User: The target is an anti-sigma factor antagonist from Streptosporangiaceae.

Target sequence: MLEKTPLRTEVQSTAEGTVRLVLTGDLDYDTAAELFTLAQELFSADLRLLELDLSGLDFVDSSGVAALINVYNTARARNSAMRIIALTPYLRHLFKVTALDQVFELPPA

Starting antibody Fv: VH: QVQLVQSGAEVKKPGSSVKVSCKASGYSIYILFTHWVRQAPGQGLEWMGEIFPARGRSDYNQRFKGRVTITADESTSTAYMELSSLRSEDTAVYYCARWGVDGFVVVLIWGQGTLVTVSS VL: DIVMTQTPLSLSVTPGQPASISCRSSQSLLNIYGKSSLHWYLQKPGQSPQLLIYEASNRFSGVPDRFSGSGSGTDFTLKISRVEAEDVGVYYCMQSLERRLTFGQGTKLEIK

Here is the predicted structure of the unmutated complex.
């Protein structure tokens, strides 16, 4: 029996109005809801900036991409921001071929 | 836009196997789910299965009961569907479809289809 | 498995007249984002399916505004306000709430 691949989230308060989420594991069909729910809770507490550290993600599928887009849209709807501060070469390639690198301002390689 | 290009039409004998390829034009996102859907002549669309690359796992429509194998090749951005023990009722157009992104929308992108004809 | 049921299965329409196609699912298609994972495709003769409406009501880029989708949960409708000759083909609803994609039976639209 295959074991579920968890998503681990670590919340770091880095500055007033700014929270950093460090994600580890898989962001996929089974785990996407966990990210979205957490982000909704953070934005409801008047967060101005959500920083995402994606450098620990091993895999992202279409459900994971949809979750990231919906977090981004939630931030925009609340006049807040989402920013990716770290990611793997794998994710950078994914965002490039999907043109999400034009939506998500990515940190320098 | 990213397009999916499938291998050419095939004529096969009953009892043999067919392996259809699906490559995204350019260097595309093979790491999203790839679905395979078929359409017998004059019939509707039937989901055959998908591959979930992170787990090395495929999920199949039980109607095909071990006759279908779906794989992916990371280095070539190509998905494959192999259907074994072919029967005349397997004559159909076989489509690959992948989730992709167009603007802020996650959409299903379809290949052009591959006709497989099974006849003696 | 989510069963998708389309009605009617065939539709013959005079050019310029409206058309309406119904799709019902065996269970709610509402996802965690509050959107229905229900999509409408048109398969023109000899072509692969092309997306018309995503998430029940959103018109895909380049799709004429005479196409509209509505509904939520289990009951969905595609409407064409004025049918044109290029609208001929088979219309499918598809659910993506589950990884196993399922389709309605299709509605063949023809011009009288």
């Amino acid at each position: 029996m295959l074991e579920k691949t968890p998503l681990r989230t670590e919340v770091q308060s880095t500055a007033e109005g700014t929270v950093r989420l460090v994600l580890t594991g898989d962001l996929d069909y089974d785990t996407a809801a966990e990210l979205f729910t957490l982000a909704q809770e953070l934005f409801s507490a008047d967060l101005r900036l959500l920083e995402l550290d994606l450098s620990g993600l091993d895999f992202v599928d279409s459900s994971g991409v949809a979750a990231l887009i919906n977090v981004y849209n939630t931030a925009r709807a609340r006049n807040s921001a989402m920013r990716i501060i770290a990611l793997t070469p794998y994710l950078r390639h994914l965002f490039k071929v999907t043109a999400l690198d034009q939506v998500f301002e990515l940190p320098p390689a | 836009q990213v397009q999916l290009v499938q291998s050419g039409a095939e004529v096969k004998k009953p009892g043999s196997s067919v392996k259809v390829s699906c490559k995204a034009s350019g260097y595309s996102i093979y790491i999203l789910f790839t679905h395979w859907v078929r359409q017998a002549p004059g019939q509707g669309l039937e989901w055959m299965g998908e591959i979930f690359p992170a787990r090395g796992r495929s999920d199949y429509n039980q109607r095909f009961k071990g006759r279908v194998t779906i794989t992916a090749d990371e280095s070539t951005s190509t998905a494959y569907m192999e259907l074994s023990s072919l029967r005349s009722e397997d004559t159909a157009v076989y489509y690959c479809a992948r989730w992709g992104v167009d603007g802020f929308v996650v959409v299903l992108i379809w290949g052009q289809g591959t006709l497989v004809t099974v006849s003696s | 498995d989510i069963v998708m049921t389309q009605t009617p299965l065939s539709l013959s329409v005079t050019p310029g007249q409206p058309a309406s196609i119904s799709c019902r699912s065996s269970q709610s298609l509402l996802n965690i984002y509050g959107k229905s994972s229900l999509h409408w495709y048109l398969q023109k003769p000899g072509q692969s399916p092309q997306l018309l409406i995503y998430e029940a009501s959103n018109r895909f880029s380049g799709v004429p505004d005479r196409f509209s989708g509505s509904g939520s949960g289990t009951d969905f409708t595609l409407k064409i306000s004025r049918v044109e000759a290029e609208d001929v083909g088979v219309y499918y609803c598809m659910q993506s709430l589950e990884r196993r994609l399922t389709f309605g039976q299709g509605t063949k639209l023809e011009i009288k």

Model: All structures and binding outcomes here are computational predictions, and none has been measured.

User: I number each chain sequentially, marking the antibody's heavy and light chains H: and L: and leaving target residues bare. In the first round, does L:I32T compromise recognition of the target?

Model: Yes, predicted recognition is severely compromised. L:I32, in CDR-L1, rests against A33 on a target helix. Threonine is smaller and more polar, so it may cover this nonpolar spot poorly, though the variant cannot be placed reliably enough to tell. The starting design stays.

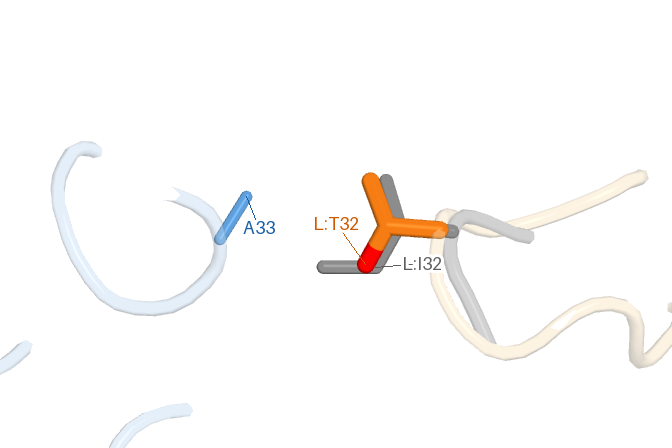
L:I32T beside target A33, with the old side chain in gray, the new one in orange and the target in blue. Throughout, dashed lines are the polar contacts of just the one model drawn; the discussion ignores those that don't recur across predictions.

User: Would the H:F52N variant be preferred over the starting design?

Model: No, the starting design is predicted to bind better. H:F52, in CDR-H2, lies against F59 and D61 in a target loop. The variant's binding geometry is uncertain, but a small amide probably cannot replace the broad ring surface that meets F59.

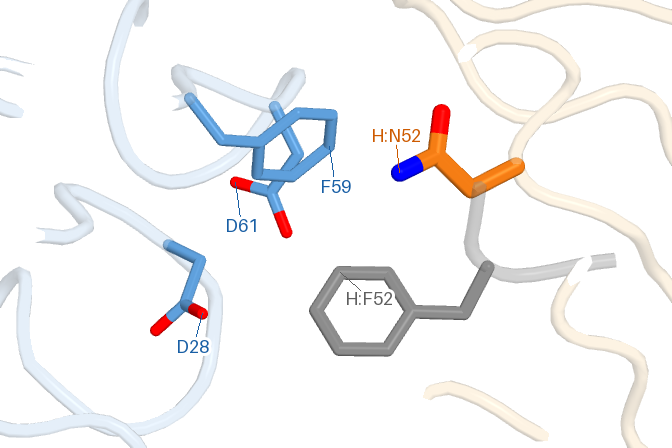
H:F52N overlaid on the earlier design's pose, with target D28, F59 and D61.

User: True or false: H:I29H would favor binding.

Model: False; it is expected to disfavor binding. H:I29, in CDR-H1, touches L94 and V97, a hydrophobic patch on a target helix. Histidine yields no dependable model of the complex, and its polar ring plausibly suits that patch less well.

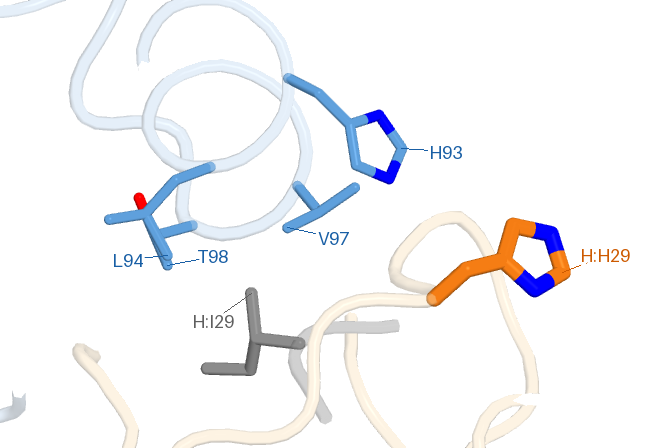
H:I29H overlaid on the earlier design's pose, with target H93, L94, V97 and T98.

User: State whether H:I29N is favorable or unfavorable for binding.

Model: Unfavorable, by prediction. Asparagine is close to isoleucine in size but brings an amide to L94 and V97. Its contacts are also unresolved, yet the two substitutions together suggest a preference for a nonpolar side chain. H:I29 is kept.

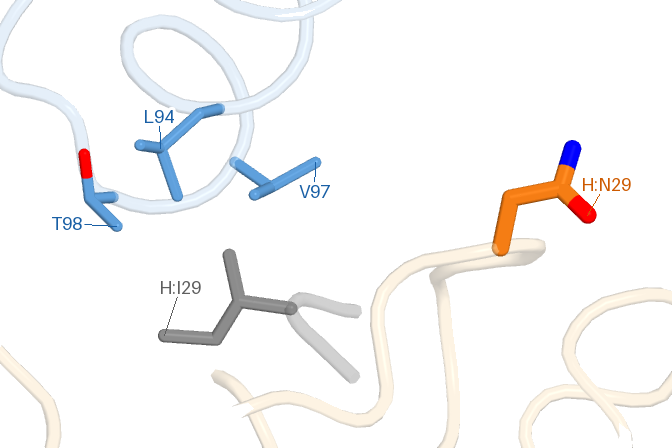
H:I29N overlaid on the earlier design's pose, with target L94, V97 and T98.

User: Is it true that L:Y33D would leave binding unaffected?

Model: No, predicted binding drops sharply. L:Y33, in CDR-L1, nestles against the helical residues F36, A67 and N70 and hydrogen-bonds to the backbone of A67. No trustworthy pose emerges with aspartate, which likely gives up the ring's packing and puts a charge where it is costly to bury. The tyrosine stays.

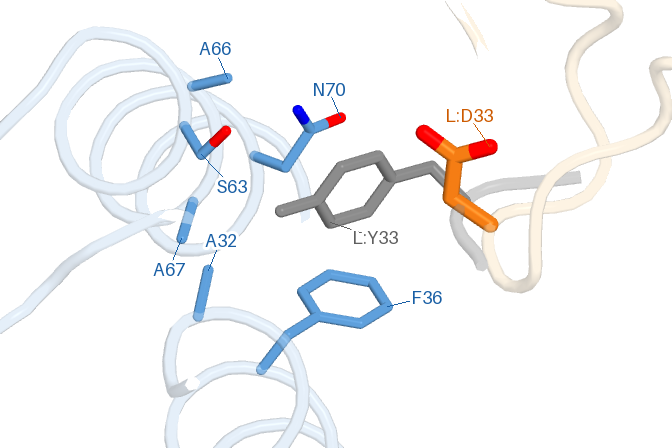
L:Y33D overlaid on the earlier design's pose, with target residues including F36, A67 and N70.

User: Does H:F33E sacrifice binding strength?

Model: No, predicted strength improves greatly. H:F33, in CDR-H1, leans on the acidic D61. Glutamate instead sits against S62 and hydrogen-bonds to both its side chain and its backbone, while H:I31 gains contacts with H93 and V97. The new negative charge is close to D61, but the hydrogen bonds appear to outweigh any repulsion. This becomes the best design so far.

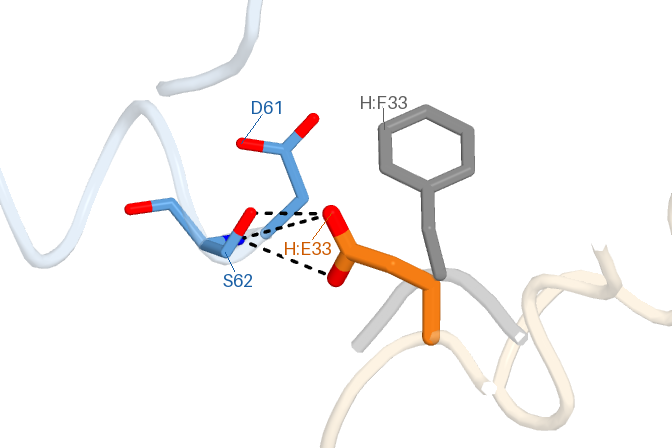
H:F33E with target D61 and S62.

User: On that background, does H:V101Y compromise recognition?

Model: No, modelled recognition is essentially unaffected. H:V101, in CDR-H3, touches I69, T98 and L100. Tyrosine keeps I69 and T98 and exchanges L100 for V65. Elsewhere, H:R57 gains a salt bridge to D61 and H:F104 reaches I69, but these additions bring no clear benefit, so valine stays.

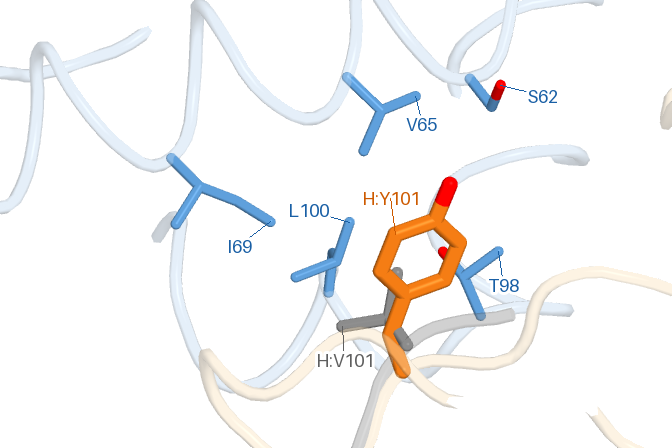
H:V101Y with target S62, V65, I69, T98 and L100.

User: Would H:R55I be preferred over the best design so far?

Model: No, the design with arginine is predicted to bind far better. H:R55, in CDR-H2, forms a salt bridge with the loop residue D26 and lies along F59. Isoleucine still touches F59 but cannot pair with D26, which points to the lost salt bridge as the cause.

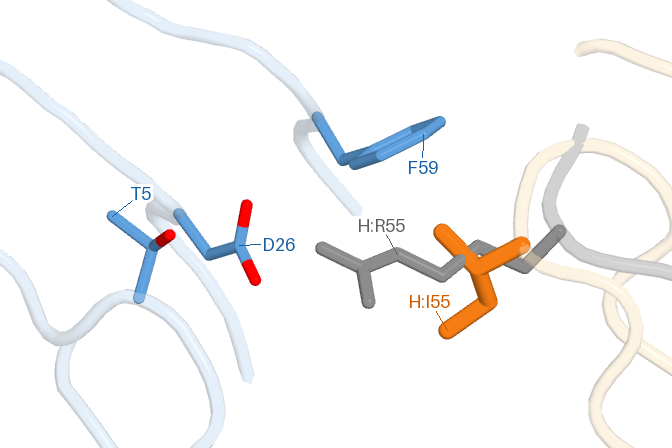
H:R55I with target T5, D26 and F59.

User: True or false: relative to the best design so far, H:F104L would favor binding.

Model: True, according to the prediction. H:F104, in CDR-H3, meets the helical residues Y72, R76 and V103. Leucine keeps Y72 and V103 and trades R76 for I69, so its compact, branched side chain may fit the hydrophobic part of this surface better. The mutation is carried forward with H:F33E.

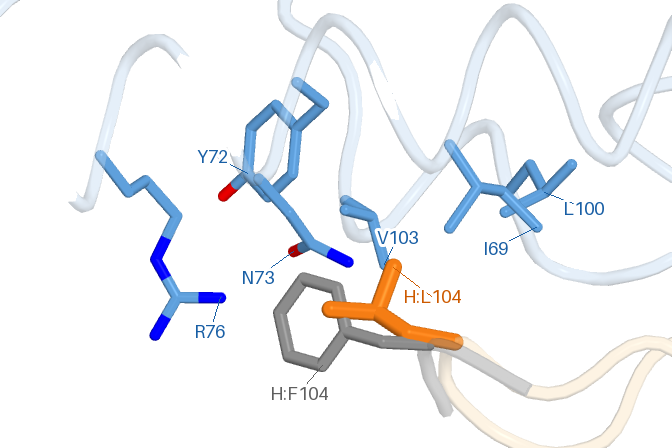
H:F104L with target residues including I69, Y72, R76 and V103.

User: State whether L:R99K is favorable or unfavorable.

Model: Neither; it looks neutral in the model. L:R99, in CDR-L3, rests on Y29 in a target loop, and lysine, also long and positive, does the same. Its charge sits near that of K4, while H:F52 picks up a contact with D61. With no net advantage, arginine is retained.

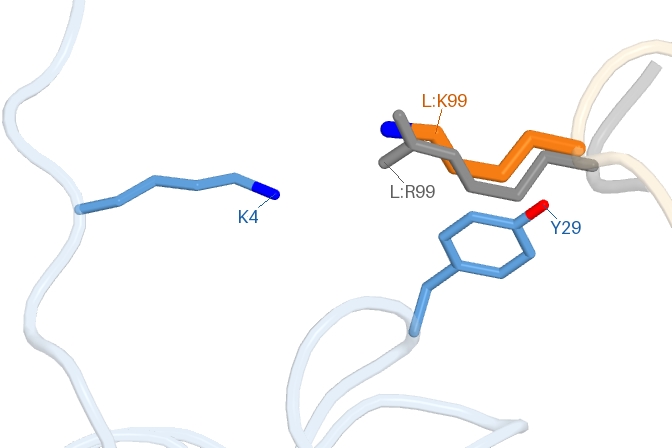
L:R99K with target K4 and Y29.

User: Is it true that H:A54P would leave binding unaffected?

Model: No, binding is predicted to rise. H:A54, in CDR-H2, touches only F59, whereas proline reaches Y90 too. H:F52 also gains contacts with V60 and D61, and L:R99 forms a salt bridge with D30. Proline adds nonpolar surface and restricts the backbone, and either could help seat the loop. It joins the best design so far.

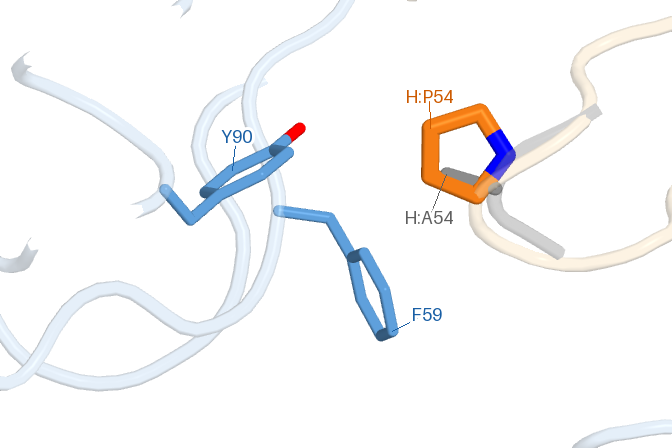
H:A54P with target F59 and Y90.

User: Does L:Y33F sacrifice binding strength?

Model: No, computed strength is preserved. Phenylalanine loses the hydrogen bond to the A67 backbone but still meets F36, A67 and N70, and adds A66. Together with the aspartate round, this suggests that the ring matters more than the hydroxyl. The mutation is not carried forward.

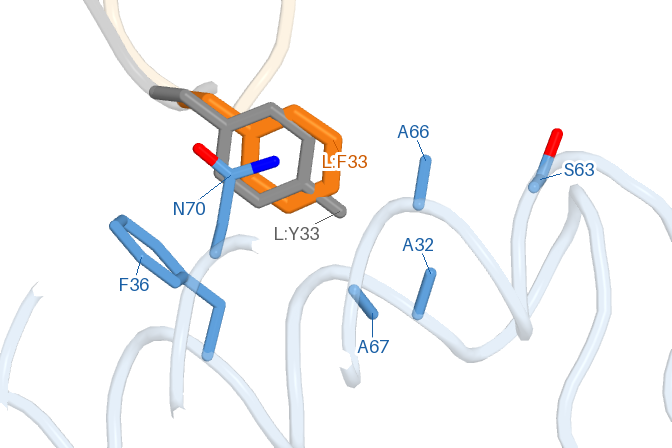
L:Y33F with target residues including F36, A66, A67 and N70.

User: Does L:I32W compromise recognition?

Model: No, predicted recognition is about the same. Isoleucine touches just A33, while tryptophan spreads over A32, A33, F36 and A67. However, neighboring L:Y33 loses its packing and hydrogen bond with A67, which may cancel the gain. Given the threonine result, hydrophobic bulk seems more important here than exact shape. L:I32 stays.

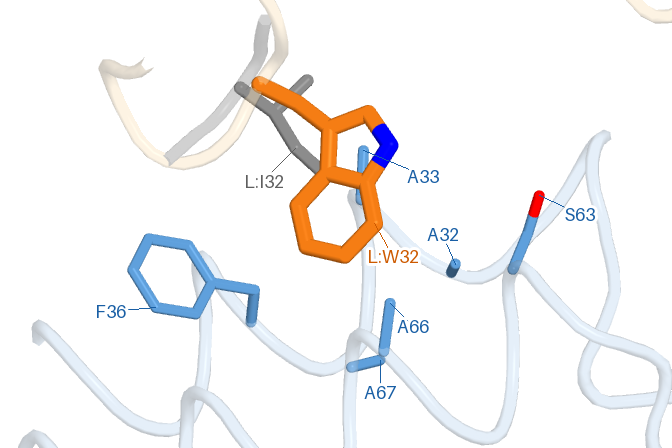
L:I32W with target residues including A32, A33, F36 and A67.

User: Would H:Y27F be preferred over the best design so far?

Model: No; neither is expected to bind better. H:Y27, in CDR-H1, only grazes V97, as does phenylalanine. The hydroxyl seems to contribute little, and the design is left unchanged.

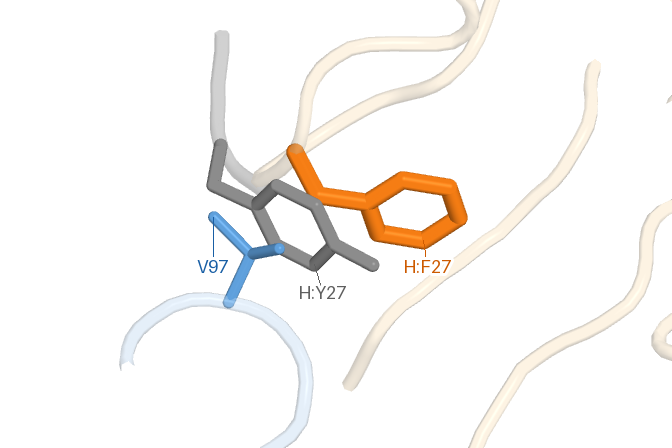
H:Y27F with target V97.

User: True or false: H:Y27D would favor binding.

Model: False; predicted binding is essentially unaffected. Aspartate, like tyrosine, makes only glancing contact with V97. Replacing a ring with a small charged group has little effect, probably because the position lies at the edge of the interface. H:Y27 remains.

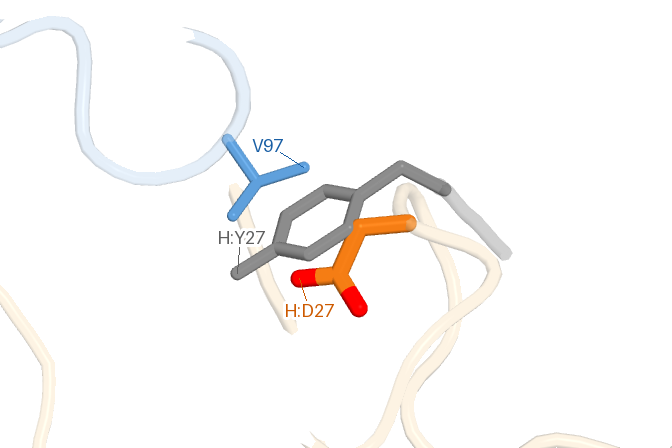
H:Y27D with target V97.

User: Which design is best overall?

Model: The one combining H:F33E, H:A54P and H:F104L. It is predicted to bind far better than the start, and its interface is modelled with confidence.

Its sequence: VH: QVQLVQSGAEVKKPGSSVKVSCKASGYSIYILETHWVRQAPGQGLEWMGEIFPPRGRSDYNQRFKGRVTITADESTSTAYMELSSLRSEDTAVYYCARWGVDGLVVVLIWGQGTLVTVSS VL: DIVMTQTPLSLSVTPGQPASISCRSSQSLLNIYGKSSLHWYLQKPGQSPQLLIYEASNRFSGVPDRFSGSGSGTDFTLKISRVEAEDVGVYYCMQSLERRLTFGQGTKLEIK

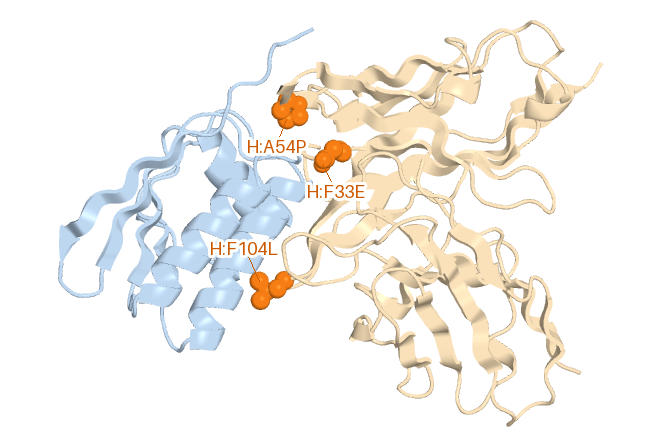
The whole final complex, with the target in pale blue, the antibody in pale orange and the side chains from H:F33E, H:A54P and H:F104L as orange spheres.

User: What does this target want from a binder?

Model: The predictions favor well-placed polar partners amid broad hydrophobic packing. The main polar ones are H:E33, accepting hydrogen bonds from S62, and H:R55, pairing its positive charge with D26.

For packing, they favor aromatic H:F52 and compact H:P54 around F59, aliphatic H:L104 against I69, Y72 and V103, and nonpolar H:I29 beside the helix bearing H93 and L94. On the light chain, they favor a sizeable hydrophobic residue at L:32 against A33 and an aromatic ring at L:33 against F36, A67 and N70. Positions H:27, H:101 and L:99 tolerate the substitutions tried without benefiting.

The predictions argue against removing the charge at H:55, returning to phenylalanine at H:33, or replacing the packing residues at H:29, H:52, L:32 and L:33 with more polar ones. Extra contacts alone are a poor guide, since larger side chains can touch new residues without improving predicted binding.